Interviewer: What is the target, and where does the binder sit?

Designer: It is an archaeal Mut7-C RNAse domain-containing protein, possibly just one domain of it. The site spans strands, helices and loops, mixing nonpolar and charged side chains. Everything said here about structures and binding comes from computation, not measurement.

Interviewer: The target sequence is: MLGKLATYLRMCGYDAAYALDRGVEADGAVLDLARAEDRTLLTRDVRLAERAGRSLLLTEREPVDRLRELADAGLALDLDERPSRCGRCNGRVERVPGDDESPDYAPDPSETPQWRCTACGQVFWRGSHWDRVRETLVGIEPEE

The starting minibinder, 64 residues long, is: QSYPPIFLSAEDFERLRESGRLVPTKRVPSRDARRVRRIYRRQFPGFTLRFIFRENGEVVIENN

The predicted pose of the binder on its target:
């Protein structure tokens, strides 16, 4: 599913909008958005990829295989140590000061560096989820 | 089946193209080969692409 791929790309610092998040489904609307925002289309749909001005066709089905596909195509997949993009909504994130308040679900900002999305308010930090993503990305290049 | 696509910024796409490691090796069903050929030629201008038709109904696309 490309939603997970979008999250991975955002965690690597890419501006990766996802069509479902944007409420865009029809092919014409997808192509119009890509043109209007000067976007390259990452898609599994061969016909759509052919119609786009710029596109990269994804042929694998599993998320890790799609990441490997992009790495083979030359996309750097370096996990941001300082998040720059919201993995949830693609908004920009900013550092939460250590003396600031944070949501109940987040750790103490004086003890754990964290970032907050300026668009959706979601807070992120380098925890076990981040570690799992890092391990997934390390496994792409050298071996499975 | 159609999956909702991802929209990547032009700046990020240029980073992908500038890597010099774009690897066009793909395995696709033969029924898609003509369209994929057009897409790959657009994505990798100046490369000579080789299309290898396999007995299992796949086409392997690689940089010649």
């Amino acid at each position: 599913m490309l939603g997970k791929l979008a999250t991975y790309l955002r965690m690597c610092g890419y501006d990766a909008a996802y069509a479902l998040d944007r409420g865009v489904e029809a092919d014409g609307a997808v192509l119009d958005l890509a043109r209007a925002e000067d976007r390259t289309l990452l898609t599994r749909d061969v016909r759509l990829a052919e119609r786009a001005g710029r596109s990269l066709l994804l042929t694998e089905r599993e998320p890790v295989d799609r990441l490997r596909e992009l790495a083979d195509a030359g996309l750097a997949l370096d996990l941001d140590e300082r998040p720059s993009r919201c993995g949830r909504c693609n908004g920009r994130v900013e550092r939460v000061p250590g003396d600031d308040e944070s949501p109940d679900y987040a750790p103490d900002p004086s003890e754990t560096p964290q970032w907050r999305c300026t668009a959706c308010g979601q807070v992120f930090w380098r925890g076990s989820h981040w570690d799992r993503v890092r391990e997934t990305l390390v496994g792409i290049e050298p071996e499975e | 089946q159609s999956y909702p696509p991802i929209f990547l910024s032009a700046e990020d796409f240029e980073r992908l193209r500038e890597s010099g490691r774009l690897v066009p090796t793909k395995r696709v069903p033969s029924r898609d080969a003509r369209r994929v050929r057009r897409i790959y030629r657009r994505q990798f201008p100046g490369f000579t692409l080789r299309f290898i038709f396999r007995e299992n109904g796949e086409v392997v696309i690689e940089n010649n």

Does the candidate with R15Y, V28S and Q43R enhance binding?

Designer: No, it is predicted to reduce binding sharply. In the starting binder, R15 in the first helix rests against target Y14, V28 in the second strand grazes target T59, and Q43 in the second helix hydrogen-bonds to the backbone of target S55. The candidate cannot be placed reliably on the target, and no single mutation can be blamed.

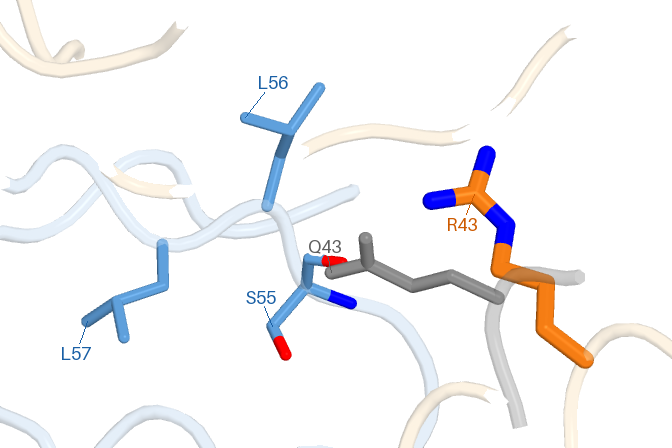
Q43R overlaid on the earlier pose near target S55, L56 and L57, with the old side chain gray, the new one orange and target residues blue. Only one of the repeated predictions is pictured each time, with dashes for its possible hydrogen bonds; some don't hold up in repeat predictions, and the text doesn't count them.

Interviewer: R38F: good idea or bad idea for binding?

Designer: Bad idea; predicted binding drops steeply. Binder R38, in the second helix, forms a salt bridge with target E50, and with phenylalanine no dependable complex emerges. A rigid aromatic ring may sit poorly beside that acidic side chain.

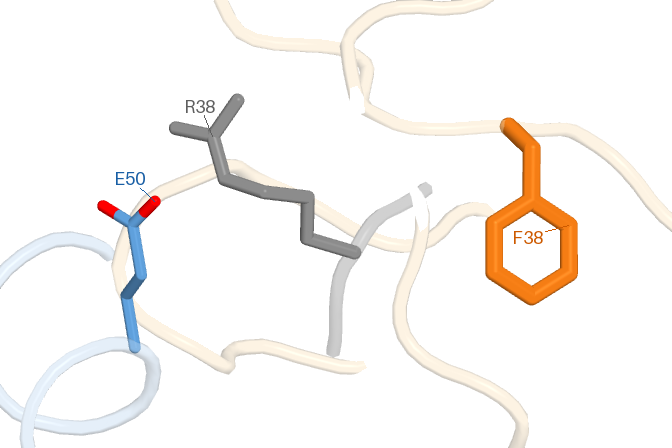
R38F overlaid on the earlier pose, beside target E50.

Interviewer: Does combining I6V, L22M and V36P improve binding?

Designer: No, it makes computed binding far worse, leaving the binder's placement uncertain. Its first-strand I6 fills a nonpolar patch around target L2, L5 and L42, its loop residue L22 brushes target D72 and A73, and its V36 meets target V46 and L57. Proline could distort the second helix, but these effects aren't separated.

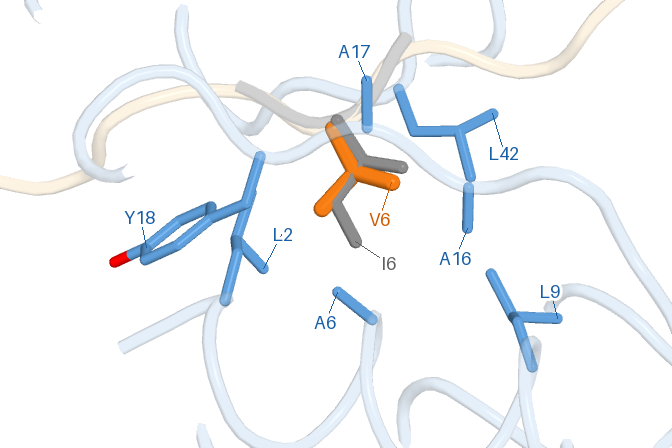
I6V among target L2, A6, L9, A16 and L42.

Interviewer: Does V36Q represent an improvement in binding?

Designer: No, a large predicted regression, with no trustworthy bound arrangement. Glutamine is longer and more polar than valine, so it probably suits the greasy surface of target V46 and L57 poorly.

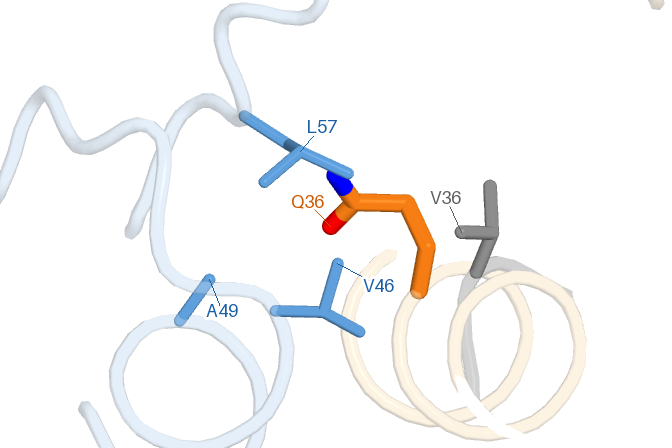
V36Q overlaid on the earlier pose, near target V46, A49 and L57.

Interviewer: Does F7I improve complementarity at the interface?

Designer: No, modelled binding worsens. Binder F7, in the first strand, lodges its ring among target A17, A19, V30, L33, A34, R39 and L41. The candidate's contacts are uncertain, but a smaller side chain plausibly leaves that pocket underfilled.

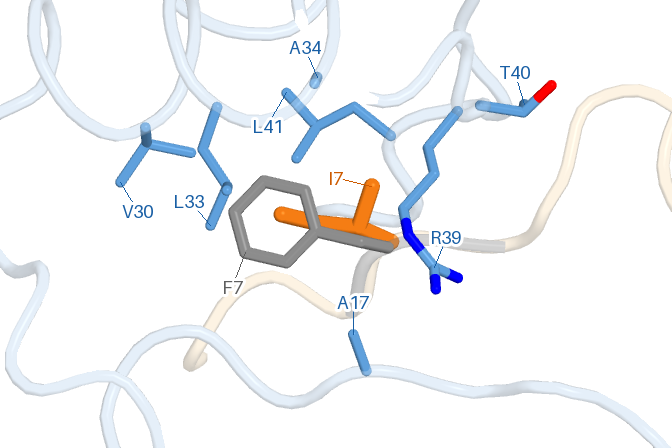
F7I among target A17, V30, L33, A34 and L41.

Interviewer: Should I expect I6T with D12F to boost binding?

Designer: No, expect little change. Binder T6 keeps the backbone hydrogen bond to target L42 but touches less of the nonpolar patch. In the first helix, binder D12 touches target Y14 and bonds to the backbone of target D15, whereas phenylalanine meets target L75 instead. A loss and a gain might cancel. The starting sequence remains the best design so far.

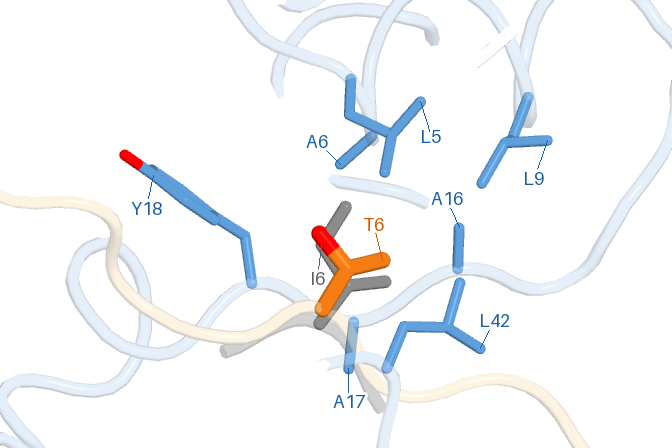
I6T among target L5, A6, L9, A16 and L42.

Interviewer: Does the R42Y candidate enhance binding?

Designer: No, it greatly reduces predicted binding, and no convincing complex forms. From the second helix, binder R42 hydrogen-bonds to target S55 and the backbone of target A49, E50 and A52. Arginine can donate hydrogen bonds in several directions, which tyrosine's hydroxyl presumably cannot reproduce.

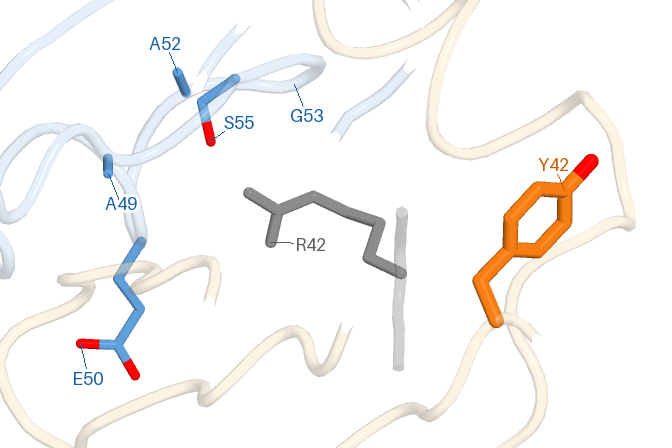
R42Y overlaid on the earlier pose, near target A49, E50, A52 and S55.

Interviewer: Is D12V a good idea or a bad one?

Designer: Good idea; predicted affinity rises. Binder V12 keeps the contact with target Y14 while giving up the hydrogen bond to target D15. A small nonpolar side chain may suit the tyrosine ring better than a carboxylate does. Other contacts shift too: binder S9 gains a backbone hydrogen bond to target T40, while binder A10 loses its bond to target D38. This becomes the best design so far.

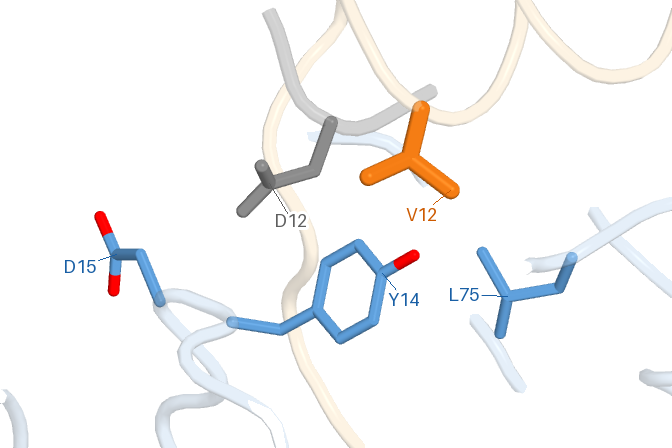
D12V beside target Y14, D15 and L75.

Interviewer: With D12V carried forward, does L22P improve binding?

Designer: No, it's roughly neutral in the prediction, and isn't kept. Binder L22 only skims target L56 and A73 from its loop, and proline makes no lasting contact, so there seems to be little to lose.

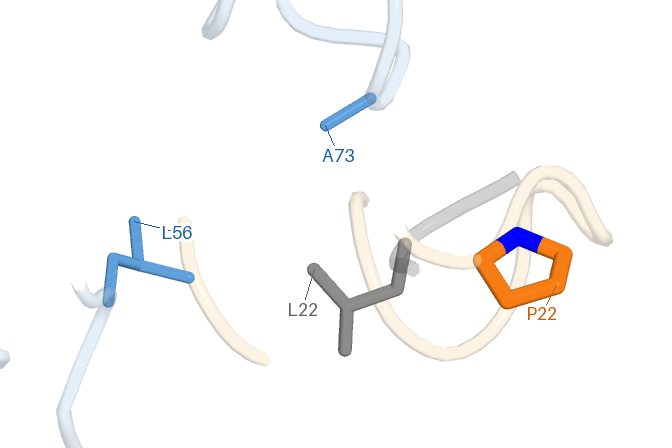
L22P near target L56 and A73.

Interviewer: Is L8Q an improvement?

Designer: No, a predicted regression. Binder L8, in the first strand, lies against target A16 and L42. Glutamine retains the backbone bond to target T40 and touches target T40 and L42, but loses target A16. A polar amide is probably a poorer match for this nonpolar spot.

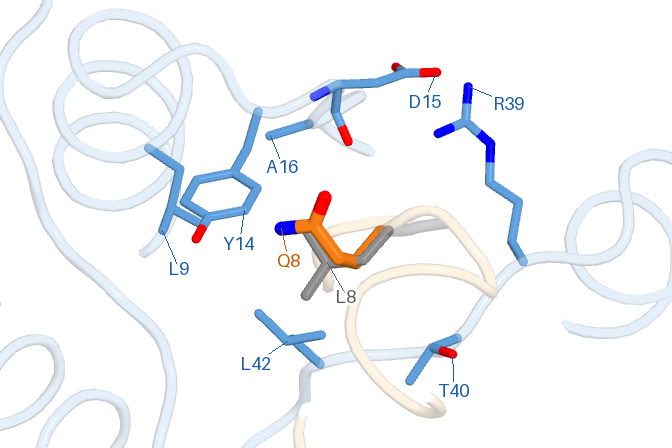
L8Q near target A16, T40 and L42.

Interviewer: Do R38W and F44L together improve the fit?

Designer: No, computed binding worsens greatly, with no settled position for the binder. Tryptophan removes the charge that pairs with target E50, while binder F44, in a loop, has no consistent target contact to begin with. The result echoes the earlier aromatic at binder position 38, though F44L could also disturb the binder's own fold.

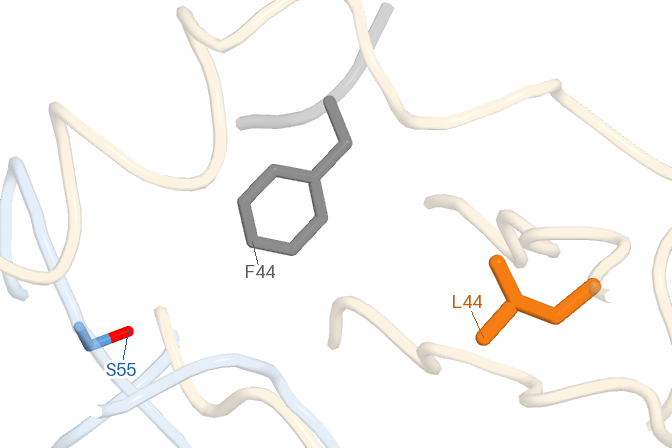
F44L overlaid on the earlier pose, near target S55.

Interviewer: Should I expect a boost from Q43W?

Designer: No, expect about the same binding. Binder Q43 hydrogen-bonds to target S55, whereas tryptophan leans on target G53 and R54. The new surface contact may simply offset the lost bonds, and the mutation isn't kept.

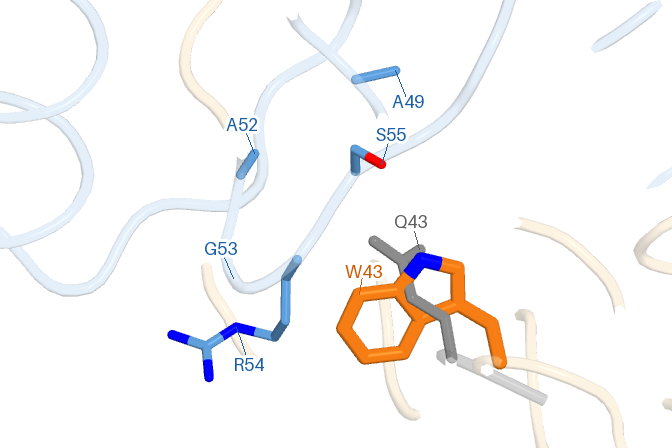
Q43W near target G53, R54 and S55.

Interviewer: Does R35T enhance binding?

Designer: No, predicted binding falls a long way, and the complex becomes uncertain. Binder R35, in the second helix, stretches across target V46, R47 and E50, pairing with the glutamate despite the like charge nearby. Threonine may be too short to cover that surface, and its branching is less favorable in a helix.

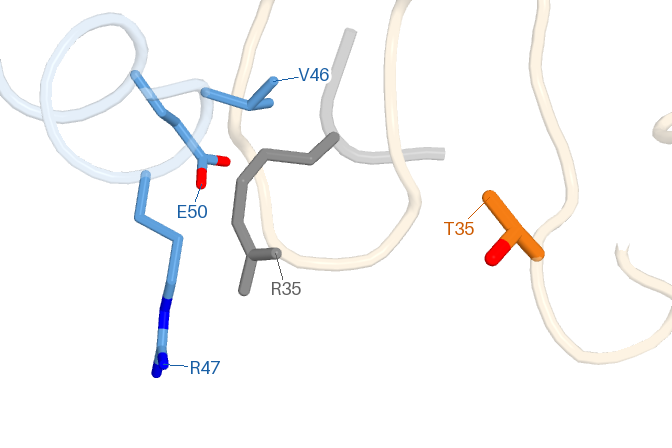
R35T overlaid on the earlier pose, beside target V46, R47 and E50.

Interviewer: V23P, R35Y and N56D together: good idea or bad?

Designer: Good idea; modelled affinity rises. Binder Y35 lies against target R47 and E50, giving up the salt bridge but also removing a positive charge from beside target R47. That relief may help, although binder V36 loses contact with target V46 and L57. Binder loop positions 23 and 56 have no stable target contact before or after, yet could affect the fold, so no mutation gets sole credit. All three join D12V in the best design so far.

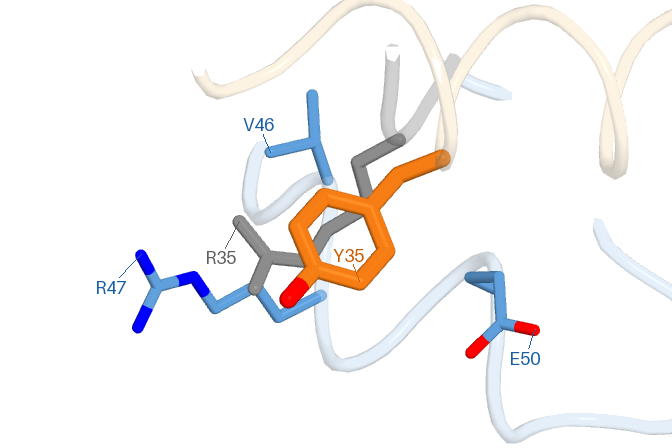
R35Y beside target V46, R47 and E50.

Interviewer: Does L22P with Q43L improve binding?

Designer: Yes, according to the prediction. Binder Q43 by now hardly reaches target S55, whereas leucine settles against target L56, a natural nonpolar pairing. Binder E14 also gains a salt bridge with target R54. Binder position 22 makes no persistent contact either way. The earlier neutral L22P result points toward Q43L, but the background differs, so that remains an inference. Both mutations carry forward.

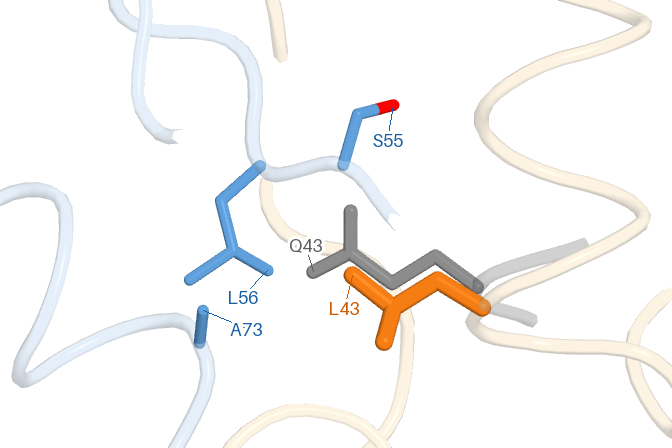
Q43L near target S55, L56 and A73.

Interviewer: Does the candidate with P5K, L8Y and K26R represent an improvement?

Designer: No, a severe predicted regression, without a reliable bound structure. Binder P5, just before the first strand, nestles among target A19, V30, L41 and T43, and binder L8 meets target A16 and L42. Binder K26, in the second strand, forms a salt bridge with target E69. Burying a lysine or crowding in a tyrosine could each hurt, but the cause is unresolved.

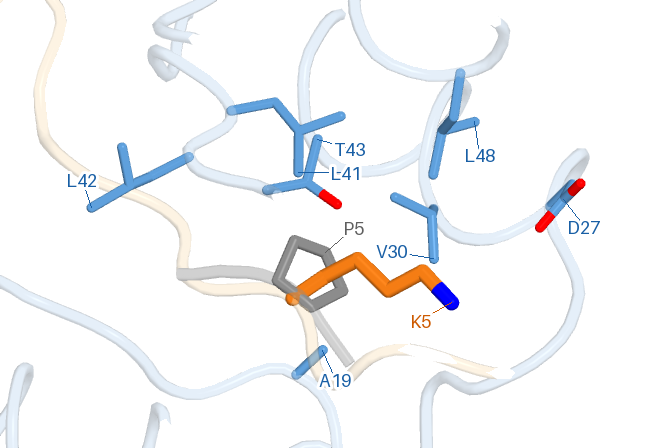
P5K overlaid on the earlier pose, among target A19, V30, L41 and T43.

Interviewer: Does R38I improve complementarity?

Designer: No, computed binding is essentially unchanged, and the mutation isn't kept. Isoleucine loses the salt bridge but still touches target E50, and binder Y35 gains contact with target V46. The charge pair therefore looks dispensable, at least in this design.

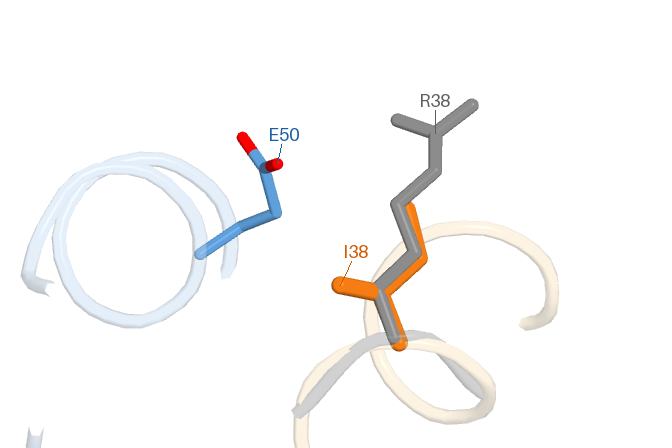
R38I beside target E50.

Interviewer: Should I expect F7L, K26Y and L43M to boost binding?

Designer: No, expect a decline. Binder L7 keeps its backbone bonds but no longer reaches target A19, V30 or A34. Binder Y26 retains the bond to the backbone of target L57 but loses the salt bridge with target E69, and binder M43 shifts from target L56 to target R54 and S55. Any of these could contribute.

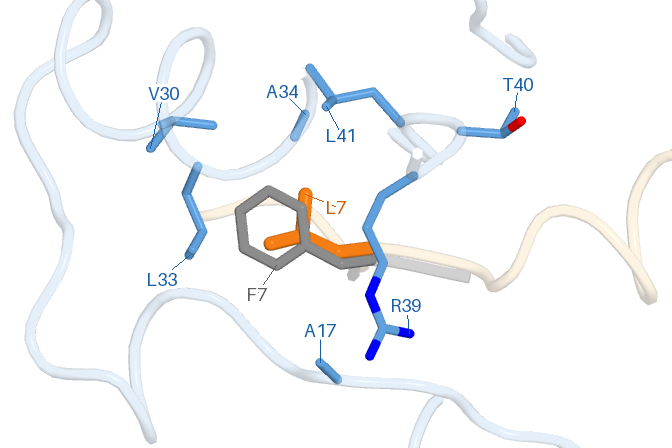
F7L among target A17, V30, L33, A34 and L41.

Interviewer: Which design comes out best overall?

Designer: The one carrying D12V, L22P, V23P, R35Y, Q43L and N56D. It is predicted to bind far better than the start, with a confidently modelled interface.

Its sequence is: QSYPPIFLSAEVFERLRESGRPPPTKRVPSRDARYVRRIYRRLFPGFTLRFIFREDGEVVIENN

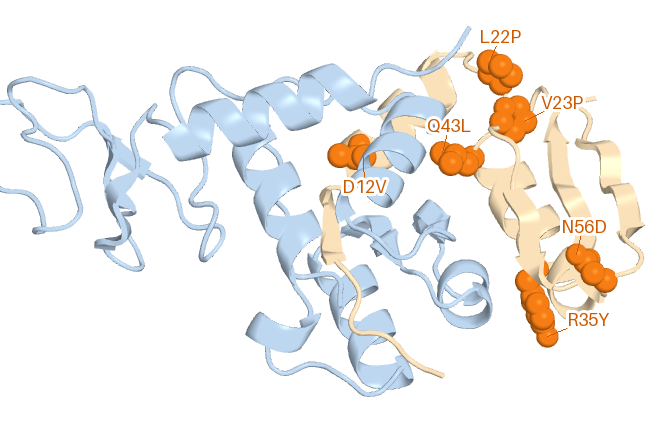
The whole final complex, with the target pale blue, the binder pale orange and side chains that differ from the start as orange spheres.

Interviewer: So what does this target want from a binder?

Designer: The predictions favor an extended segment at binder positions 5 to 8, whose backbone hydrogen-bonds to target A17, A19, T40 and L42 while its nonpolar side chains fill the neighboring pockets. Phenylalanine is favored at 7 and leucine at 8. Position 6 tolerates threonine, at least alongside D12F.

They also favor valine at binder position 12, against target Y14, and arginine at 42, donating hydrogen bonds to the target backbone. Tyrosine at binder position 35 and leucine at 43 belong to improved combinations, and binder K26 supplies a charge partner for target E69, though none of these is judged alone.

In the binder, the predictions argue against a smaller side chain at 7, glutamine at 8 or 36, threonine at 35, and aromatic rings at 38 or 42.